Target, the bacterial ethanolamine utilization protein EutM: MKDALGFIETRGWVSMVGAIDAMAKTAQVEFLGWQQVGGGLVTGVVRGDVASVQAAVSVGAQAAERLGELIAAHVIPKPDPGMLAILPLQDVPSS

Starting design, an 89-residue minibinder: SEEARAKARAKVIREMFIMAKAEIEEPGMLGDEELAELFELLAPIFLRDRKHLRQQIRELLPHAREAARQPGLSPDVRRRIRAVVRALQ

The site centered on a helical face of EutM, running from hydrophobic Trp13, Val14, Val17 and Ile20 to Asp21, Ala24 and Lys25, beside strand residues Phe31 to Gln36 and loop residues Asp91 to Pro93. The binder covered it with its first two helices. All complexes were computer models, and the binding outcomes were predicted from them, not measured.

The first round, Glu15Arg in the binder's first helix, raised predicted affinity. Glutamate had rested against target Val92. Arginine kept that contact, lay against target Phe31 and hydrogen-bonded to the backbone of Phe31 and Leu32, probably because it is longer and can donate to carbonyls. The change was kept.

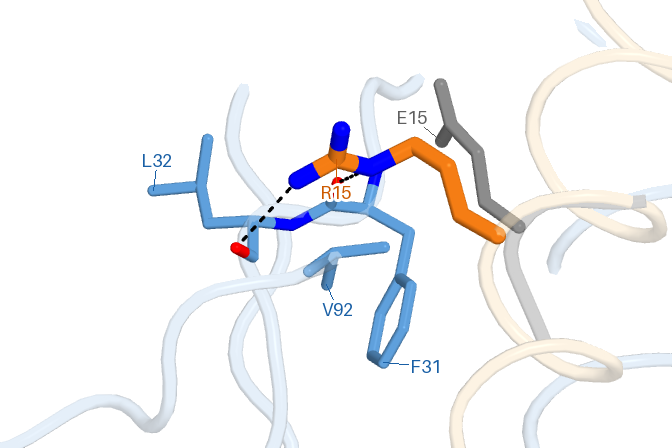
Glu15Arg, with the old side chain gray, the new one orange, and target Phe31, Leu32 and Val92 blue. Each close-up shows one of several predicted models, with close polar atoms joined by dashes; some don't hold up in repeat predictions, and the text doesn't count them.

Predicted affinity fell sharply with Arg5Tyr/Leu42Ile. Binder Arg5 had made no lasting contact, while Leu42, in the second helix, had touched target Val17. The variant could not be placed reliably on EutM, and neither change could be blamed alone.

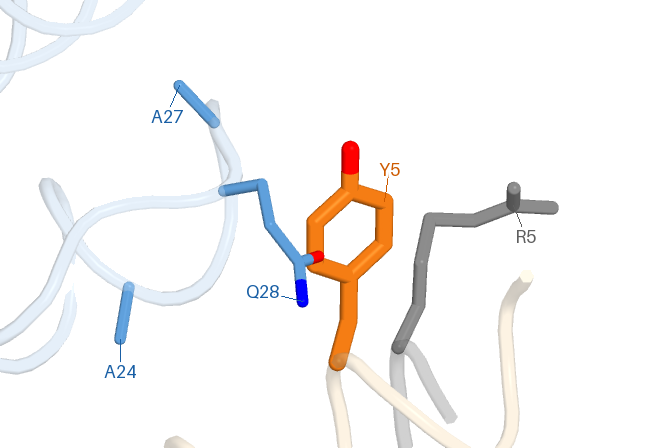
Arg5Tyr with target Ala24, Ala27 and Gln28.

Met16Ile, in the first helix, lowered predicted affinity greatly. Isoleucine retained methionine's contacts with target Val17 and Ile20 and added Trp34, but binder Val12 lost target Ala24 and binder Leu38 lost Val17. Branching near the backbone may have disturbed the seating of both helices.

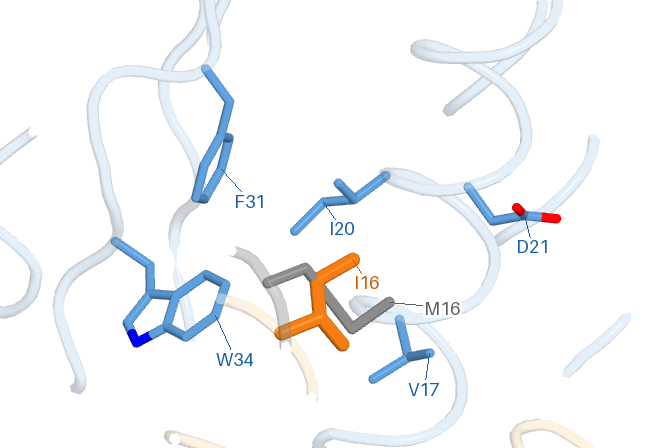
Met16Ile with target Val17, Ile20, Asp21, Phe31 and Trp34.

Arg15Trp/Met16Trp brought a large fall in predicted affinity. With no dependable model of the complex, the cause was uncertain, but the pair removed the arginine that bonded to the target's backbone and put a bulky ring where methionine had met target Val17 and Ile20.

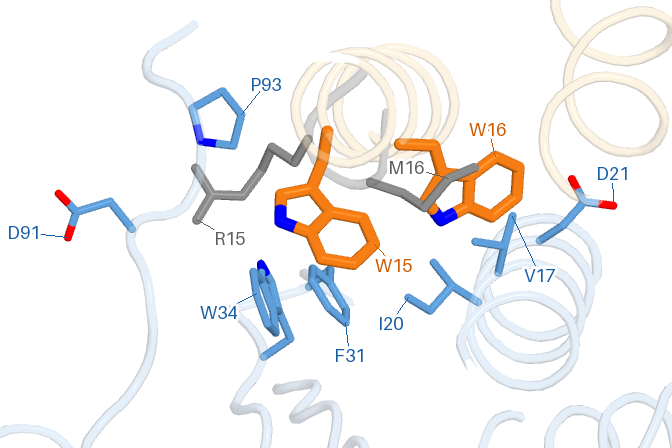
Arg15Trp/Met16Trp with target residues including Val17, Ile20, Phe31 and Asp91.

With Phe17Trp/Ile18Ser, in the first helix, predicted affinity rose. Binder position 17 had no stable contact before or after, and serine gave up isoleucine's packing on target Val92 and Pro93. Binder Ala20 now met target Trp34, but the contacts did not clearly explain the gain. Both changes joined Arg15 in the best design so far.

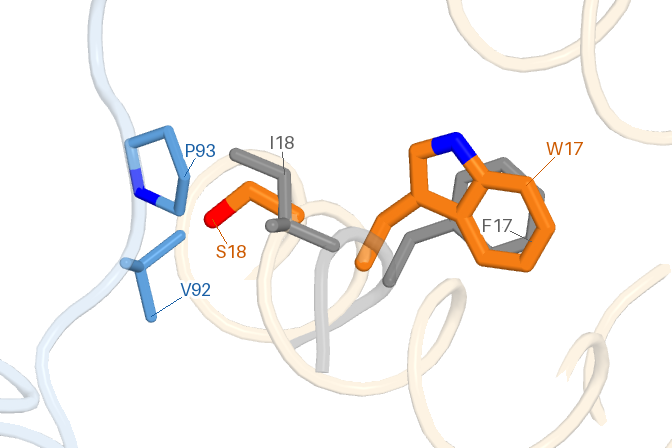
Phe17Trp/Ile18Ser with target Val92 and Pro93.

Glu34Leu/Arg48Asn, in the second helix, sent predicted affinity far down. Binder Glu34 had lain against target Trp13 and hydrogen-bonded to its backbone, and Arg48 had formed a salt bridge with target Asp21. Removing these polar anchors may be why no convincing bound arrangement emerged.

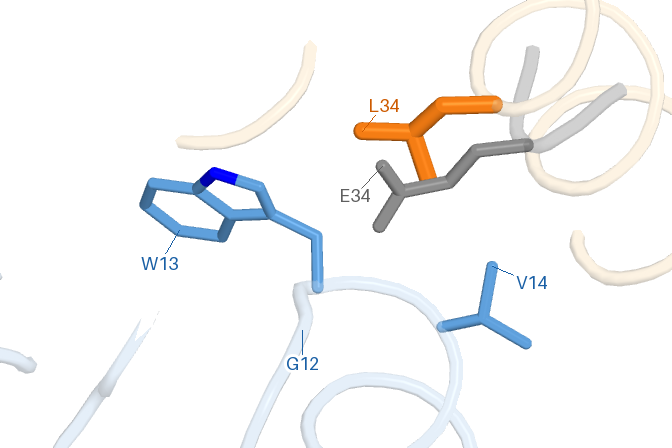
Glu34Leu with target Gly12, Trp13 and Val14.

Arg48Leu alone also cut predicted affinity steeply. Leucine only grazed target Lys25 and could not pair with Asp21, which turned to binder Arg9. The original salt bridge was apparently worth more than any repulsion between Arg48 and the nearby lysine.

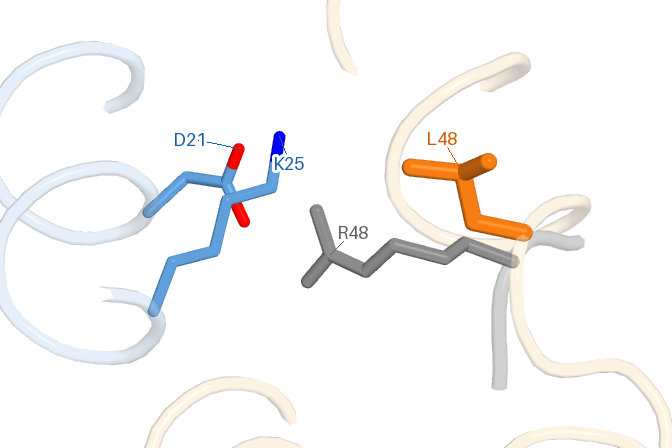
Arg48Leu with target Asp21 and Lys25.

After Ala8Val, early in the first helix, predicted affinity dropped far below that of the best design so far. Alanine had made no persistent contact, whereas valine touched target Gln28. That added contact did not account for the loss.

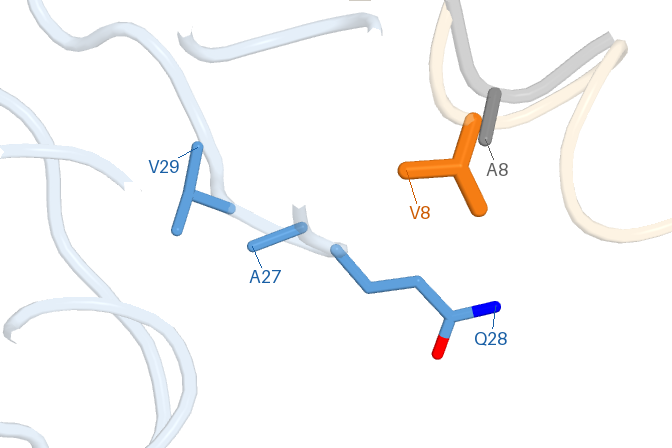
Ala8Val with target Ala27, Gln28 and Val29.

Met16Leu caused a large drop in predicted affinity. In the best design so far, this methionine reached target Val17, Ile20, Phe31 and Trp34. Leucine missed Phe31, while binder Met19 lost target Phe31 and Gly33, and binder Ala20 lost Trp34. A forked side chain seemed to fit less well than a flexible, unbranched one.

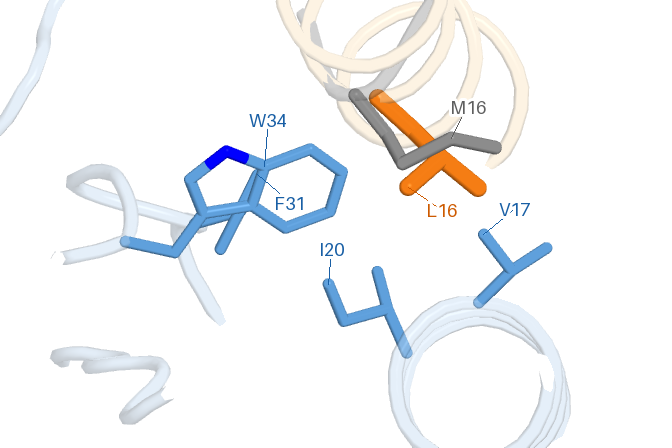
Met16Leu with target Val17, Ile20, Phe31 and Trp34.

Predicted affinity fell with Glu23Asp/Glu37Arg, one change in each interface helix. Aspartate preserved the packing on target Trp13 and the hydrogen bond to Gln36, and added a bond to Trp13. Arginine settled on target Val14, which Glu37 had only brushed, and bonded to the backbone of target Leu67. Binder Arg15 and Met16, however, stopped packing on target Phe31, a shift that may have outweighed those gains.

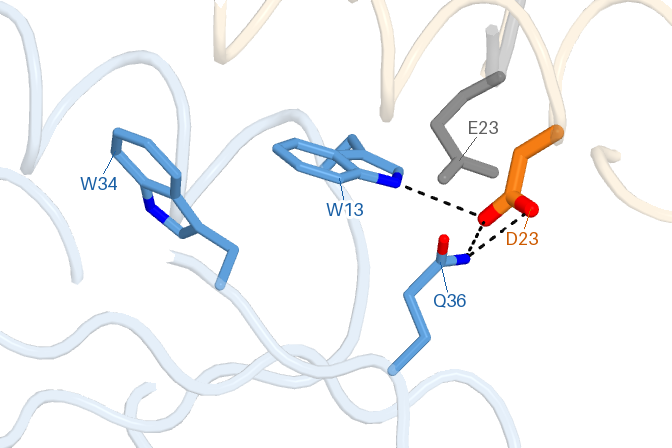
Glu23Asp with target Trp13, Trp34 and Gln36.

Glu23Ala increased predicted affinity and was carried forward. Alanine still touched target Trp13 but gave up the hydrogen bond to Gln36. Binder Met19 gained target Trp13, Met16 and Ile20 while leaving Gly33, and the binder's own Met16 left target Phe31 and Trp34. A small, uncharged neighbor plausibly let Met19 settle further into the hydrophobic patch.

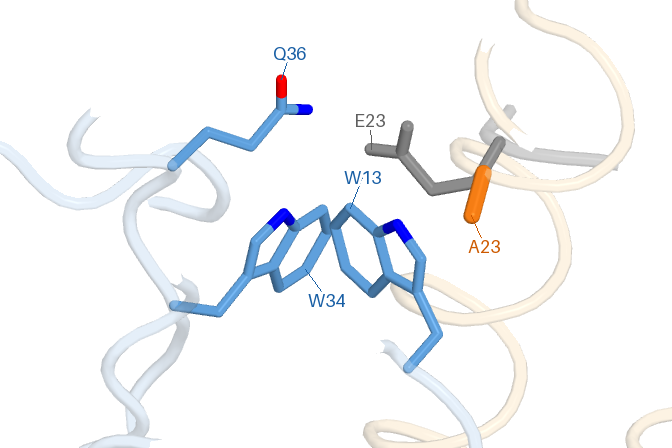
Glu23Ala with target Trp13, Trp34 and Gln36.

Glu34Met lowered predicted affinity by a wide margin. Methionine only skimmed target Trp13 and Val14, losing glutamate's packing and backbone hydrogen bond at Trp13. Backbone amides at the start of a helix are good partners for a carboxylate, which would also fit the earlier result with leucine here.

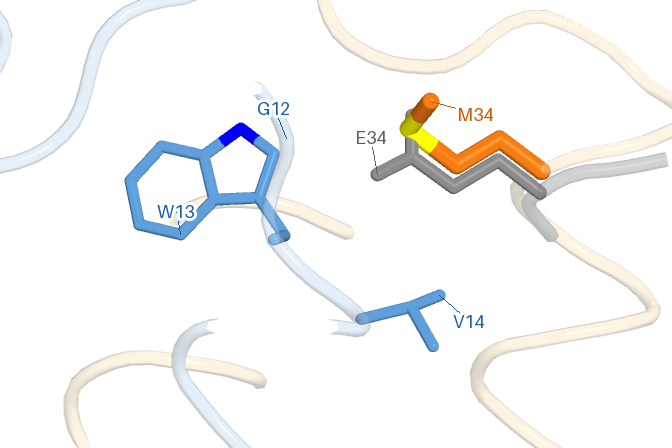
Glu34Met with target Gly12, Trp13 and Val14.

A steep decline in predicted affinity followed Val12Trp/Met19Val, in the first helix. Where Val12 had touched target Ala24, tryptophan also spread over Ile20, Met23, Val29, Glu30, Phe31 and Val46. Valine at binder position 19 held only target Trp13 and Trp34, losing Met16, Val17, Ile20 and Phe31. Either lost central packing or wedging by the tryptophan could have been responsible.

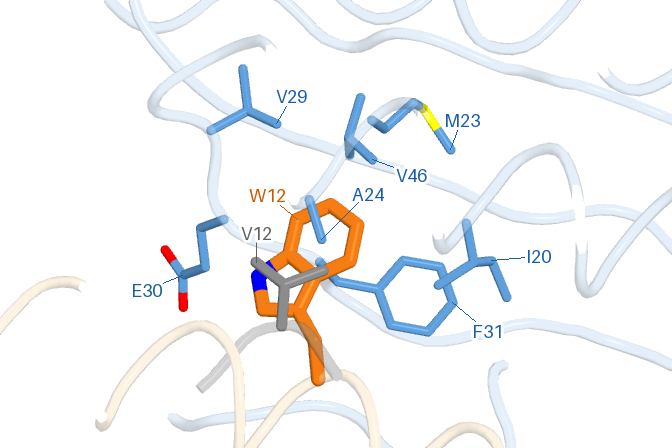
Val12Trp with target residues including Ile20, Met23, Ala24 and Phe31.

Met16Trp/Met19Phe reduced predicted affinity sharply. Tryptophan stayed on target Val17 and Ile20 and added a hydrogen bond to Asp21, while phenylalanine traded target Val17 and Phe31 for Gly33 and Val92. Binder Arg9 came off target Ala24, suggesting that the rigid rings displaced the helix.

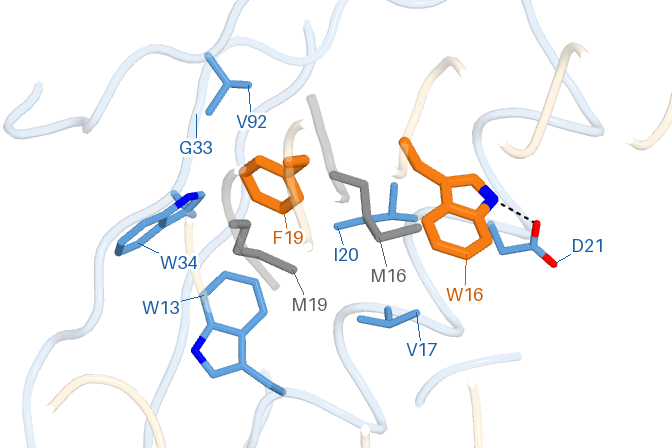
Met16Trp/Met19Phe with target residues including Trp13, Val17, Asp21 and Trp34.

Predicted affinity was much lower with Leu30Tyr/Arg48Tyr. In the binder's loop, Tyr30 lost leucine's contact with target Trp13. Tyr48 leaned on target Lys25 but gave up the salt bridge to Asp21, which again passed to binder Arg9. This echoed Arg48Leu, although the loop change may have contributed.

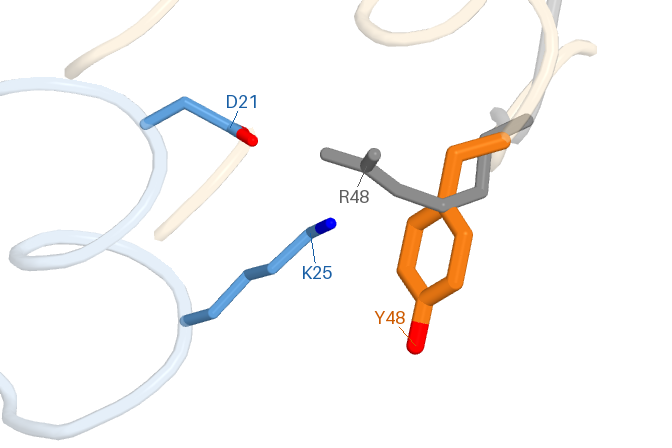
Arg48Tyr with target Asp21 and Lys25.

Met16Phe produced a large fall in predicted affinity. The ring touched target Val17 and Ile20 just as methionine had, but binder Met19 lost target Met16 and Ile20, and binder Met29 lost target Trp13. The cost again seemed to lie in the surrounding packing.

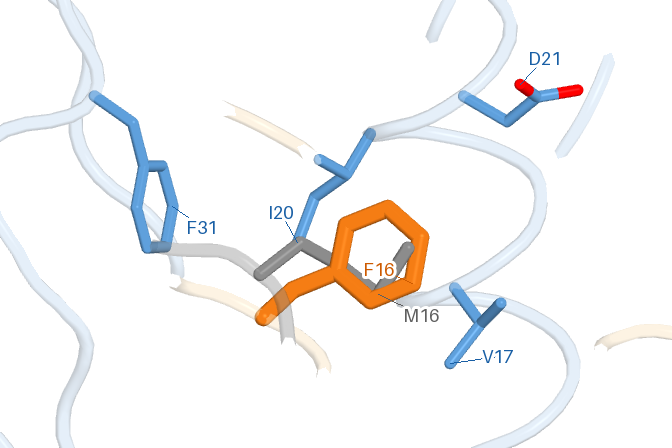
Met16Phe with target Val17, Ile20, Asp21 and Phe31.

Val12Ser left predicted affinity about level and was not kept. Serine exchanged packing on target Ala24 for a hydrogen bond to the Phe31 backbone. Binder Lys11 and Arg15 gained salt bridges with target Glu30, but Arg15 lost its bond to target Leu32 and binder Met19 left Phe31, so the effects may have canceled.

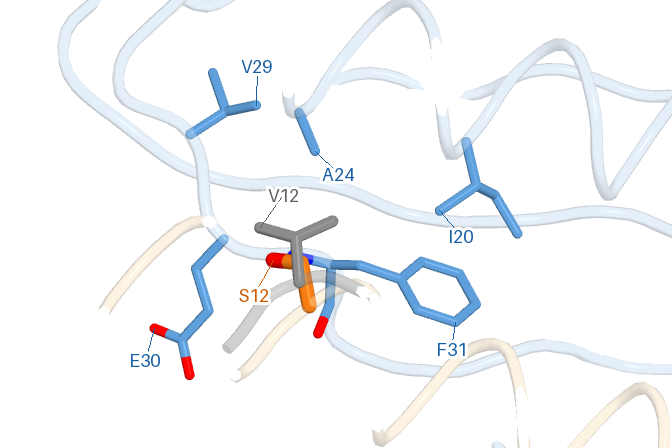
Val12Ser with target Ile20, Ala24, Val29, Glu30 and Phe31.

The best design overall carried Glu15Arg/Phe17Trp/Ile18Ser/Glu23Ala, with predicted affinity far above that of the start: SEEARAKARAKVIRRMWSMAKAAIEEPGMLGDEELAELFELLAPIFLRDRKHLRQQIRELLPHAREAARQPGLSPDVRRRIRAVVRALQ

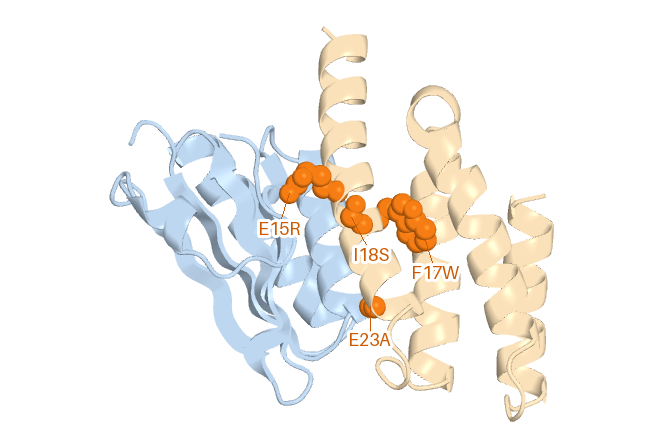
The final complex, with the target pale blue, the binder pale orange and the side chains that differ from the start as orange spheres.

The predictions favored a binder with flexible, unbranched hydrophobic side chains at its center: Met16 on target Val17 and Ile20, and Met19 across the patch that included target Trp13, Phe31 and Trp34. Alanine suited binder position 23, beside Trp13. Binder Met29 and Leu30 also covered that tryptophan, and Leu38 and Leu41 covered target Val14 and Val17, though none of these binder residues was tested alone. Binder Trp17 and Ser18 helped as a pair without lasting contacts of their own.

Around that center, the models preferred charged side chains with specific partners: binder Arg15 for the backbone of target Phe31 and Leu32 and for Asp91, binder Glu34 for the backbone of target Trp13, and binder Arg48 for target Asp21. Binder position 12 accepted valine or serine. The predictions argued against branched or aromatic residues at binder position 16, valine at 8 and uncharged replacements at 34 or 48, and, on the weaker evidence of paired changes, against replacing Met19. Added contacts at a changed residue were a poor guide when its neighbors lost theirs.